# Pairing a strand and a helix with a methyltransferase-family protein

The target is a methyltransferase family protein from an unclassified Rhizobium, and the sequence shown may be only one domain of it. Everything below, structures and outcomes alike, was computed; nothing was measured in an assay.

Target sequence: MPGRGFDLWYSRLVLQHNPPPVTLSILEKAFSGLPPHGVAIVHVRTHEDGYSFKVADYLKGGFKLDMEMHSTPQHSILELADKTGCRLFELHEEPGHIDNVTSIFVFVKK

The binder is a 92-residue miniprotein.

Starting binder sequence: GIRITIDGTKVSLEATPESILELKKKRKVVLGNEGGVKVEIYVEDNSLVVELEMPRKSLEETIKLVYNLPKPLERFEDYFDAIFIFVRFRDN

Co-folded model of the target and the binder:
């Protein structure tokens, strides 16, 4: 659910079930909707060995019926935050997993 | 039942498996306005949504609140695909 008129936007375990373009669209709406000094917290998979996203392949419906797992690059999220007037306050990567990385971002609207 | 208590930046949650399954059936619970914090919890597409309305906090307090939220909510993770938390501050 995109953020709209909220001072704090927090999501956990949600975004990684969406392909990267959808995740970035959700984040753009959330970041753009934050008032000055509003806070967004993003918990999402940002790297997975062997992961590649291609729109054409996804649209063909070749994915398995299990819960989808996607990875949205850290740099894309950071670029989007900058574009929408948010600054990075903190970034943490969950320990113990070099092959697949989950990141927690704290952004503050300027 | 389900009880979420927010005191300053401290967050606590009381919930039984039965109360969580009840929430999934009813789709919504409105919890009282204790300490100036209004809480609504509802289910959308097997996702848990928690909406809070509370007195405005400083940025530092907001960040601390955010860091205190995940642990109490872990209990819900086995029952839902995702958890969203939205906060609206009230100026008083």
């Amino acid at each position: 659910m995109p953020g709209r008129g909220f001072d704090l936007w927090y999501s956990r375990l949600v975004l990684q079930h969406n392909p990267p373009p959808v995740t970035l669209s959700i984040l753009e709406k959330a970041f753009s909707g934050l008032p000055p000094h509003g806070v967004a917290i993003v918990h999402v998979r940002t790297h997975e060995d062997g992961y590649s996203f291609k729109v054409a392949d996804y649209l063909k419906g070749g994915f398995k019926l299990d819960m989808e797992m996607h990875s949205t690059p850290q740099h894309s999220i950071l670029e989007l935050a900058d574009k929408t007037g948010c600054r990075l306050f903190e970034l943490h990567e969950e320990p113990g997993h070099i092959d697949n990385v989950t990141s927690i971002f704290v952004f503050v609207k300027k | 039942g389900i009880r979420i208590t927010i005191d300053g930046t401290k967050v606590s949650l009381e919930a039984t498996p039965e109360s969580i399954l009840e929430l999934k059936k009813k789709r919504k619970v409105v919890l009282g306005n204790e300490g100036g914090v209004k809480v609504e919890i509802y289910v959308e597409d097997n996702s848990l949504v928690v909406e809070l309305e509370m007195p405005r906090k400083s940025l530092e307090e907001t960040i601390k609140l955010v860091y205190n939220l995940p642990k109490p909510l872990e209990r819900f993770e086995d029952y839902f695909d995702a958890i969203f938390i939205f906060v609206r501050f009230r100026d008083n």

The site centers on the target strand D7–R12. Its exposed backbone edge can pair with another strand, and its side chains mix nonpolar (L8), aromatic (W9, Y10) and charged (D7, R12) groups. F6 and M1 lie near one end, V14 and H17 near the other, and V39 and I41 sit on a neighboring strand.

In the starting model, binder strand 6 (residues 82–89) paired with this edge through the backbones of I83, I85 and V87, while helix 2 (from about L59 to E77) laid side chains beside it. Each trial tested a substitution on the reference, the best design so far. A substitution that ranked higher joined the reference; any other was dropped.

## Helix 2 and the paired strand

Trial 1 tested V66M. V66, on helix 2 of the binder, touched the target's L8 and I41. The swap ranked about level with the reference, so V66 stayed. M66 kept I41 and exchanged L8 for Y10. One nonpolar side chain replaced another, which probably explains the small effect.

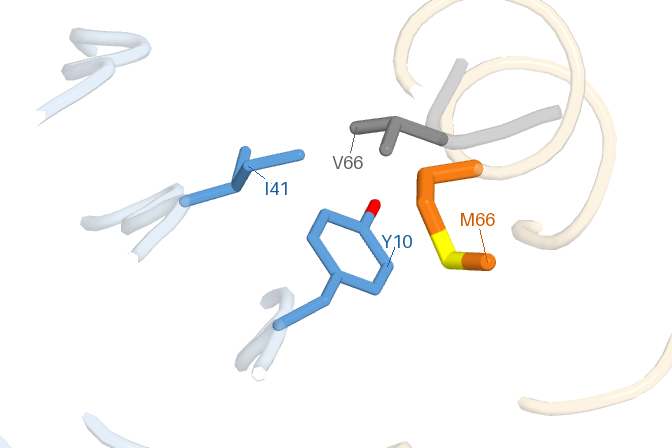
Close-up of V66M, with the old side chain gray, the new one orange and target residues Y10 and I41 blue. Throughout, dashed lines are the polar contacts of just the one model drawn; the text follows the consensus of the predictions, so the two can differ.

Trial 2 tested F86L. F86, on binder strand 6, rested against the target's M1, F6 and W9. The new design ranked higher, its predicted affinity rose, and L86 entered the reference. Leucine held all three contacts, and elsewhere the binder's E51 formed a salt bridge with R4. A smaller, still nonpolar side chain may suit this greasy patch better.

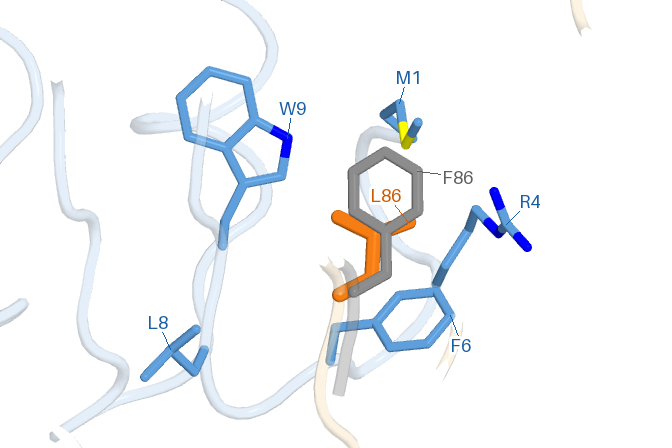
Close-up of F86L with target residues M1, R4, F6, L8 and W9.

Trial 3 tested E77P. E77, near the end of helix 2, made a salt bridge with the target's R12 and also touched V14. Predicted affinity fell, and E77 was kept. P77 lay against H17 and M67 instead. Proline has no charge to offer R12, a likely part of the cost.

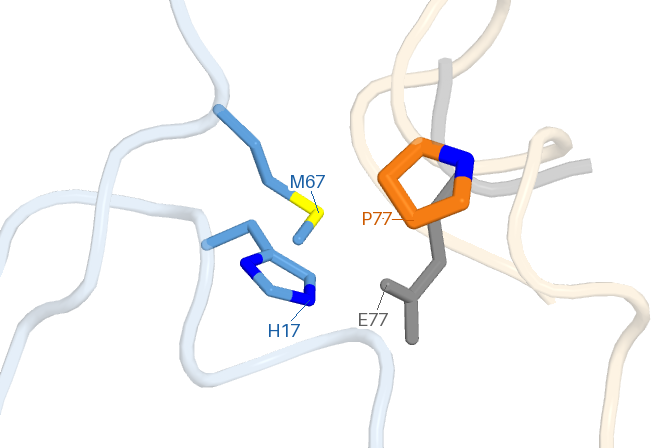
Close-up of E77P with target residues H17 and M67.

Trial 4 tested R88N. R88, on strand 6, lay along the target's F6. The variant ranked lower and was dropped. N88 only grazed G5, F6 and D7, and E51 lost its own contact with F6. Asparagine is shorter than arginine and uncharged, so it probably covers this end of the site less well.

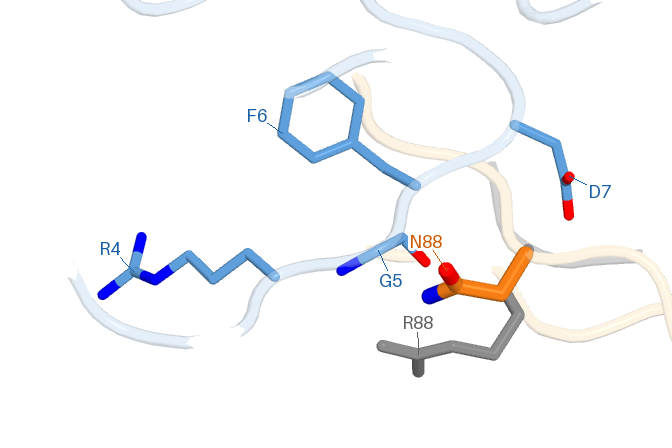
Close-up of R88N with target residues R4, G5, F6 and D7.

## Nonpolar and aromatic contacts

Trial 5 tested I63T. I63, on helix 2, nestled against the target's F89 and V106. The substitution ranked lower, and I63 stayed. T63 still reached both residues, so the contact list alone doesn't explain the drop. Threonine is smaller and carries a polar hydroxyl, which may be a poorer match for nonpolar neighbors.

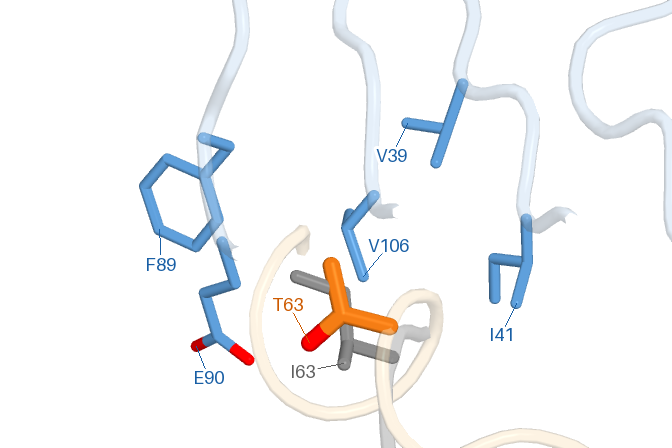
Close-up of I63T with target residues V39, I41, F89, E90 and V106.

Trial 6 returned to position 86 with L86S. In the reference, L86 touched the target's M1, F6 and W9. Predicted affinity fell, and the leucine remained. S86 kept only F6, and the salt bridge between the binder's E51 and R4 disappeared. Serine is small and polar, so it likely fills this nonpolar patch poorly.

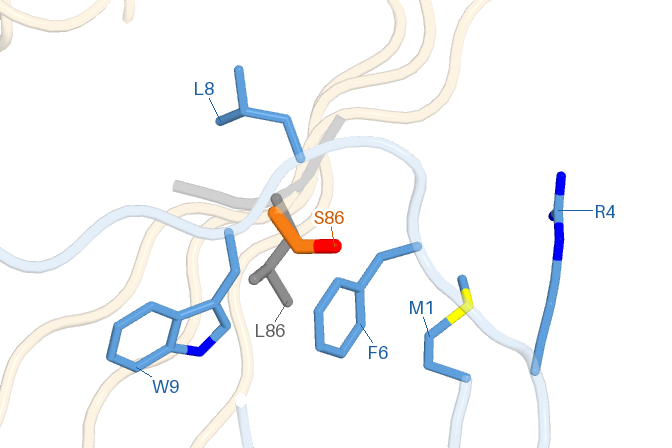
Close-up of L86S with target residues M1, R4, F6, L8 and W9.

Trial 7 tested Y67L. Y67, on helix 2, hydrogen-bonded to the target's E90 and H92 and packed against H92 and I104. The leucine variant ranked lower and was not adopted. L67 touched only Y10, and I63 lost its contacts with the target's F89 and V106. Leucine has no hydroxyl for hydrogen bonding, which probably contributed.

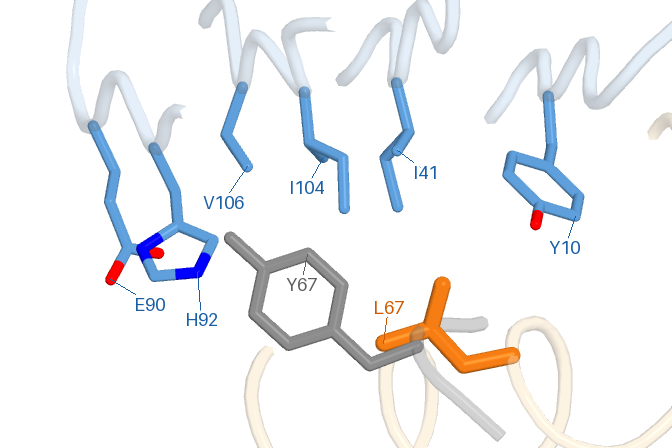
Close-up of Y67L with target residues Y10, I41, E90, H92, I104 and V106.

Trial 8 tested F89I. The binder's F89, near the end of strand 6, packed against the target's D7 while its backbone hydrogen-bonded to the same residue. The substitution ranked lower, and F89 was retained. I89 preserved both contacts, so they can't account for the result. The loss of the aromatic ring may matter, though the model doesn't show how.

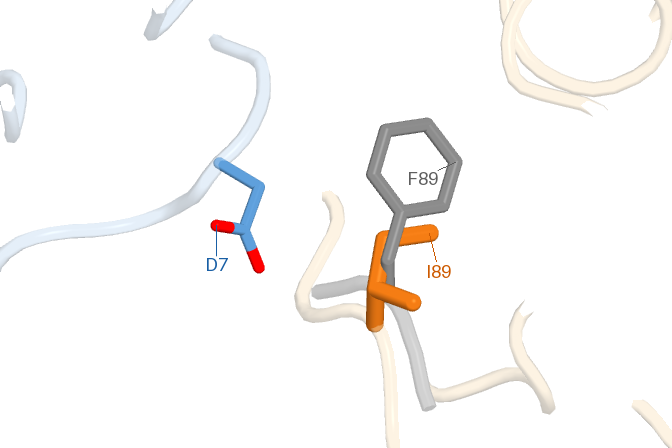
Close-up of F89I with target residue D7.

## The end of the helix and the charged edge

Trial 9 tested L73R. L73, toward the end of helix 2, made only a glancing contact with the target's Y10. Predicted affinity fell, and L73 stayed. R73 found no lasting contact with the target, while nearby E77 lost its salt bridge with R12 and I83 lost its backbone pairing with that residue. Putting a positive charge in the neighborhood of R12 may be unhelpful.

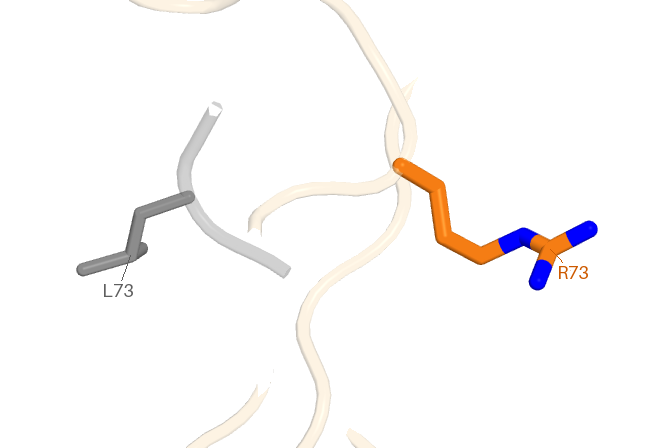
Close-up of L73R, where no target residue is close enough to be drawn.

Trial 10 tested R56E. R56, in the loop before helix 2, brushed the target's D7. The variant ranked lower and was discarded. E56 held no stable contact, the binder shifted on the target, and the E51–R4 salt bridge was lost. The reversed charge would no longer attract the acidic D7, a plausible part of the penalty.

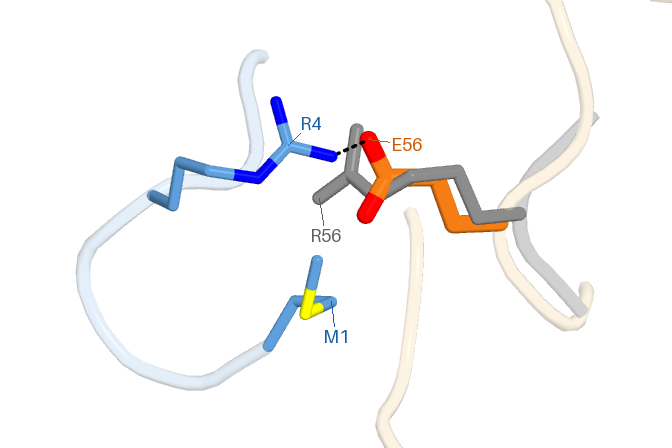
Close-up of R56E with target residues M1 and R4.

Trial 11 tested F89E, at the strand 6 position where the phenylalanine packed against the target's D7 and bonded to it through its backbone. This design ranked far lower, and F89 stayed again. E89 moved against G5 and gave up the backbone hydrogen bond to D7. Two negative charges close together would repel, which fits the large drop.

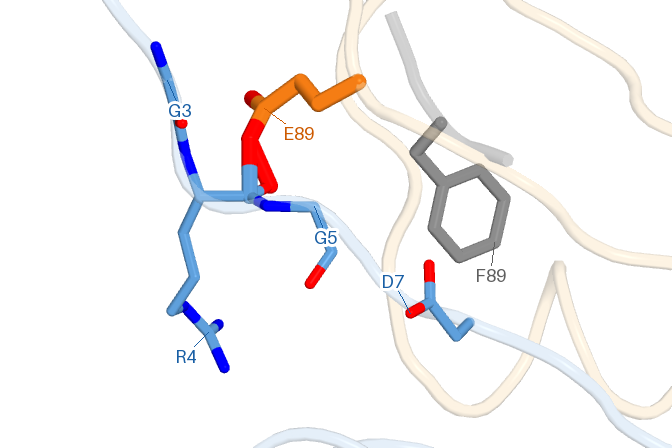
Close-up of F89E with target residues G3, R4, G5 and D7.

## Helix 2 and strand 4

Trial 12 tested P70G. P70, on helix 2, packed against the target's Y10. The glycine design ranked higher, its predicted affinity rose, and G70 joined L86 in the reference. G70 itself touched Y10 and R12 only lightly. Elsewhere, E44 gained a hydrogen bond to the backbone of M1 and E77 gained one to H17, but I63 lost two contacts. The direct contacts don't explain the gain; glycine's greater flexibility may have let the helix settle differently.

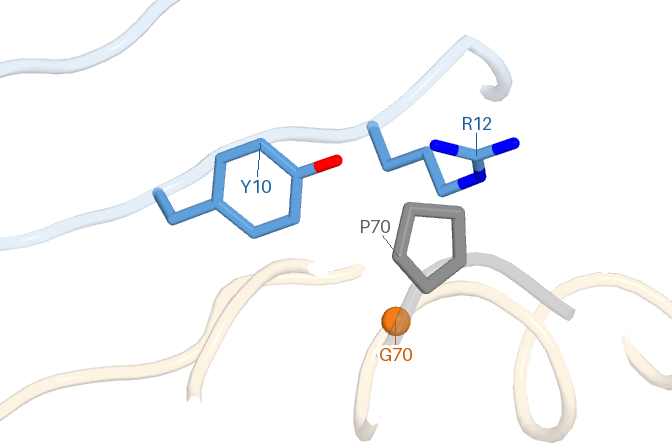
Close-up of P70G with target residues Y10 and R12.

Trial 13 tested E44S. E44, on binder strand 4, packed against the target's M1 and hydrogen-bonded to its backbone. The result was about level with the reference, and E44 was kept. S44 merely skimmed M1. Losing that hydrogen bond made little predicted difference, so it was probably not a major contributor.

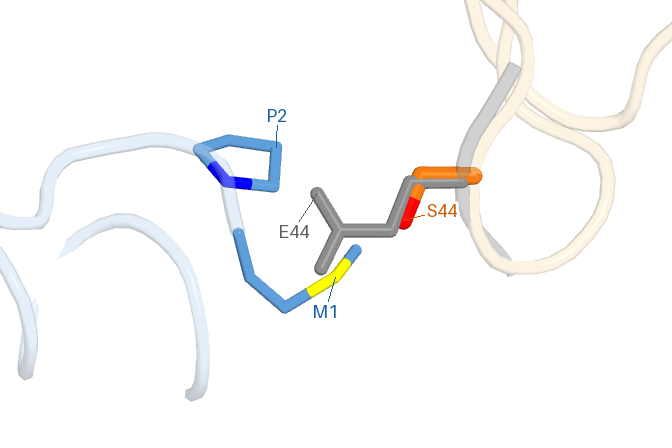
Close-up of E44S with target residues M1 and P2.

Trial 14 tested E77F. In the current reference, E77 hydrogen-bonded to the target's H17 and packed against V14, H17 and M67. The substitution ranked far lower, and the glutamate stayed. F77 still met V14 and H17 but lost M67 and the hydrogen bond. A bulky nonpolar ring can't replace glutamate's polar, charged group, which likely hurt here.

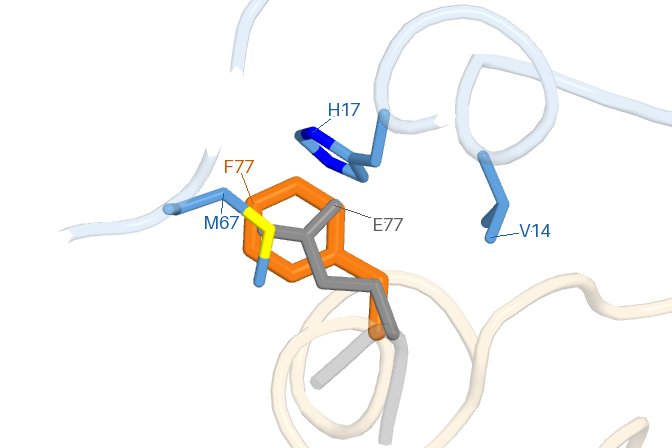
Close-up of E77F with target residues V14, H17 and M67.

## Along strand 6

Trial 15 tested F89M. The binder's F89 again packed against the target's D7 and bonded to it through the backbone. Predicted affinity fell sharply, and the phenylalanine remained. M89 kept the backbone bond but not the packing. Methionine is nonpolar but not aromatic, so the result again suggests that the ring matters.

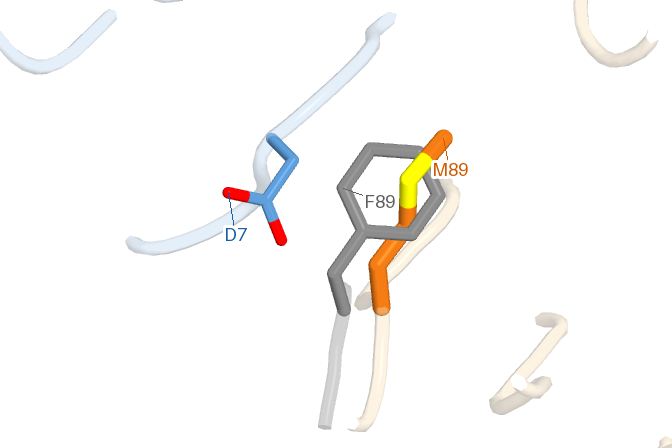
Close-up of F89M with target residue D7.

Trial 16 tested L86Y. L86 packed against the target's F6 and W9. The tyrosine design ranked far lower, and L86 was retained. Y86 touched the same two residues, so contact identity doesn't explain the fall. Tyrosine's extra bulk and polar hydroxyl may fit this patch poorly.

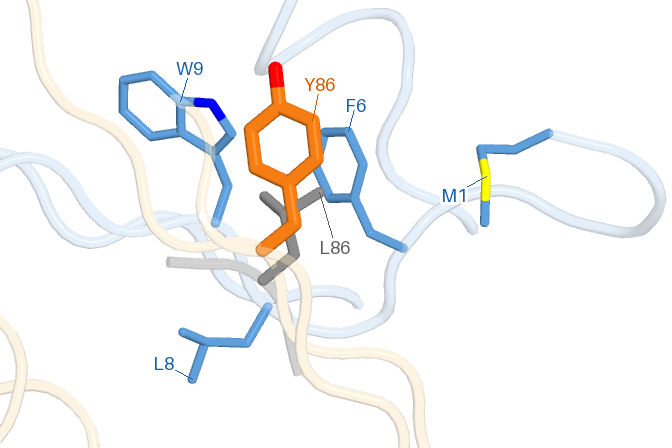
Close-up of L86Y with target residues M1, F6, L8 and W9.

Trial 17 tested V87R. V87 paired through its backbone with the target's D7 and L8, and its side chain packed against L8. This variant ranked far lower and was rejected. R87 kept those contacts and even added a salt bridge with D7, yet the binder shifted on the target. A long, charged side chain is probably a poor replacement for a compact nonpolar one beside L8.

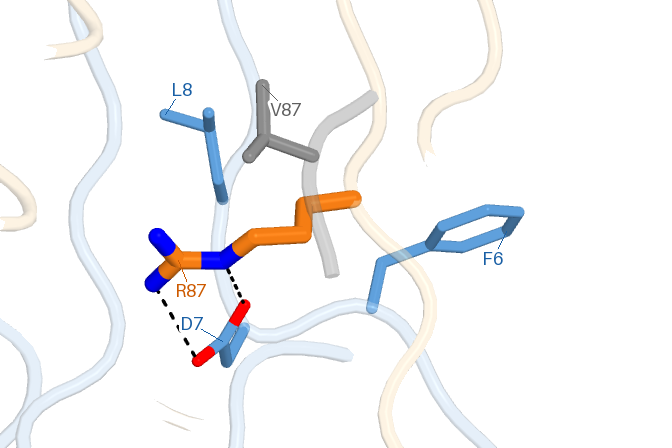
Close-up of V87R with target residues F6, D7 and L8.

Trial 18 tested F84Y. F84, in the middle of strand 6, packed against the target's W9, S11, I26 and A30. The tyrosine design ranked higher, its predicted affinity rose, and Y84 entered the reference. Y84 kept W9 and S11 but lost I26 and A30, while the backbone of I83 gained a hydrogen bond to S11. The contacts don't clearly explain the gain; tyrosine does keep the aromatic ring while adding a polar group.

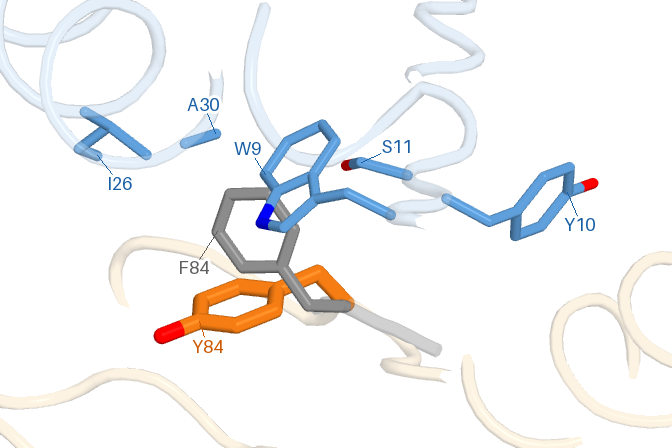
Close-up of F84Y with target residues W9, Y10, S11, I26 and A30.

## The best design

The design from trial 18 was the overall best. It carries F86L, P70G and F84Y, and it ranked far higher than the starting binder.

Final binder sequence: GIRITIDGTKVSLEATPESILELKKKRKVVLGNEGGVKVEIYVEDNSLVVELEMPRKSLEETIKLVYNLGKPLERFEDYFDAIYILVRFRDN

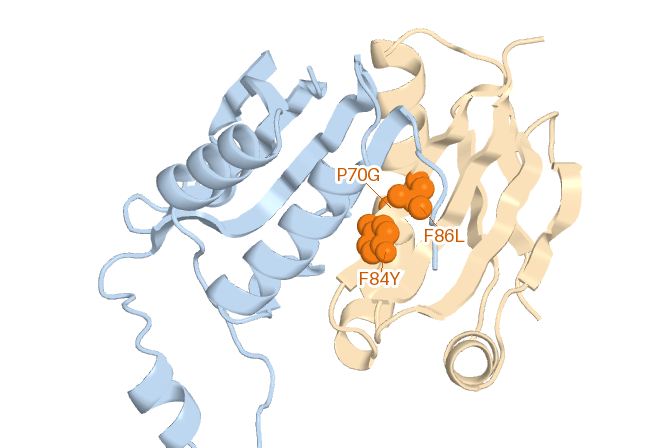
The whole final complex, with the target pale blue, the binder pale orange and the side chains that differ from the start shown as orange spheres.

## What this target wants from a binder

The predictions favor a strand paired with the target's D7–R12 edge, supported by a helix alongside it. In the final model, I83, I85, V87 and F89 make backbone hydrogen bonds along that edge.

Side chains on the strand have distinct preferences. Position 86, facing F6 and W9, favors leucine: phenylalanine ranked lower, serine also lost ground, and tyrosine did far worse. Position 89, beside D7, favors phenylalanine over isoleucine, methionine and especially a like-charged glutamate. Position 84 accepts an aromatic residue, with tyrosine ahead of phenylalanine. Position 87 favors valine over arginine, even though arginine can reach D7. At position 88, arginine outranked asparagine.

On the helix, position 77 favors glutamate, which can engage R12 or H17; neither proline nor phenylalanine replaced it well. Isoleucine at 63 and tyrosine at 67 outranked the single alternative tried at each. Position 66 tolerates either valine or methionine, and position 70 favors glycine over proline, for reasons the contacts leave unclear.

The predictions advise against negative charge near D7, as at 56 or 89, and against polar or oversized side chains in the patch around F6 and W9. They also caution against judging a substitution by its contacts alone: V87R gained a salt bridge and ranked far lower, while P70G gave up direct packing and ranked higher.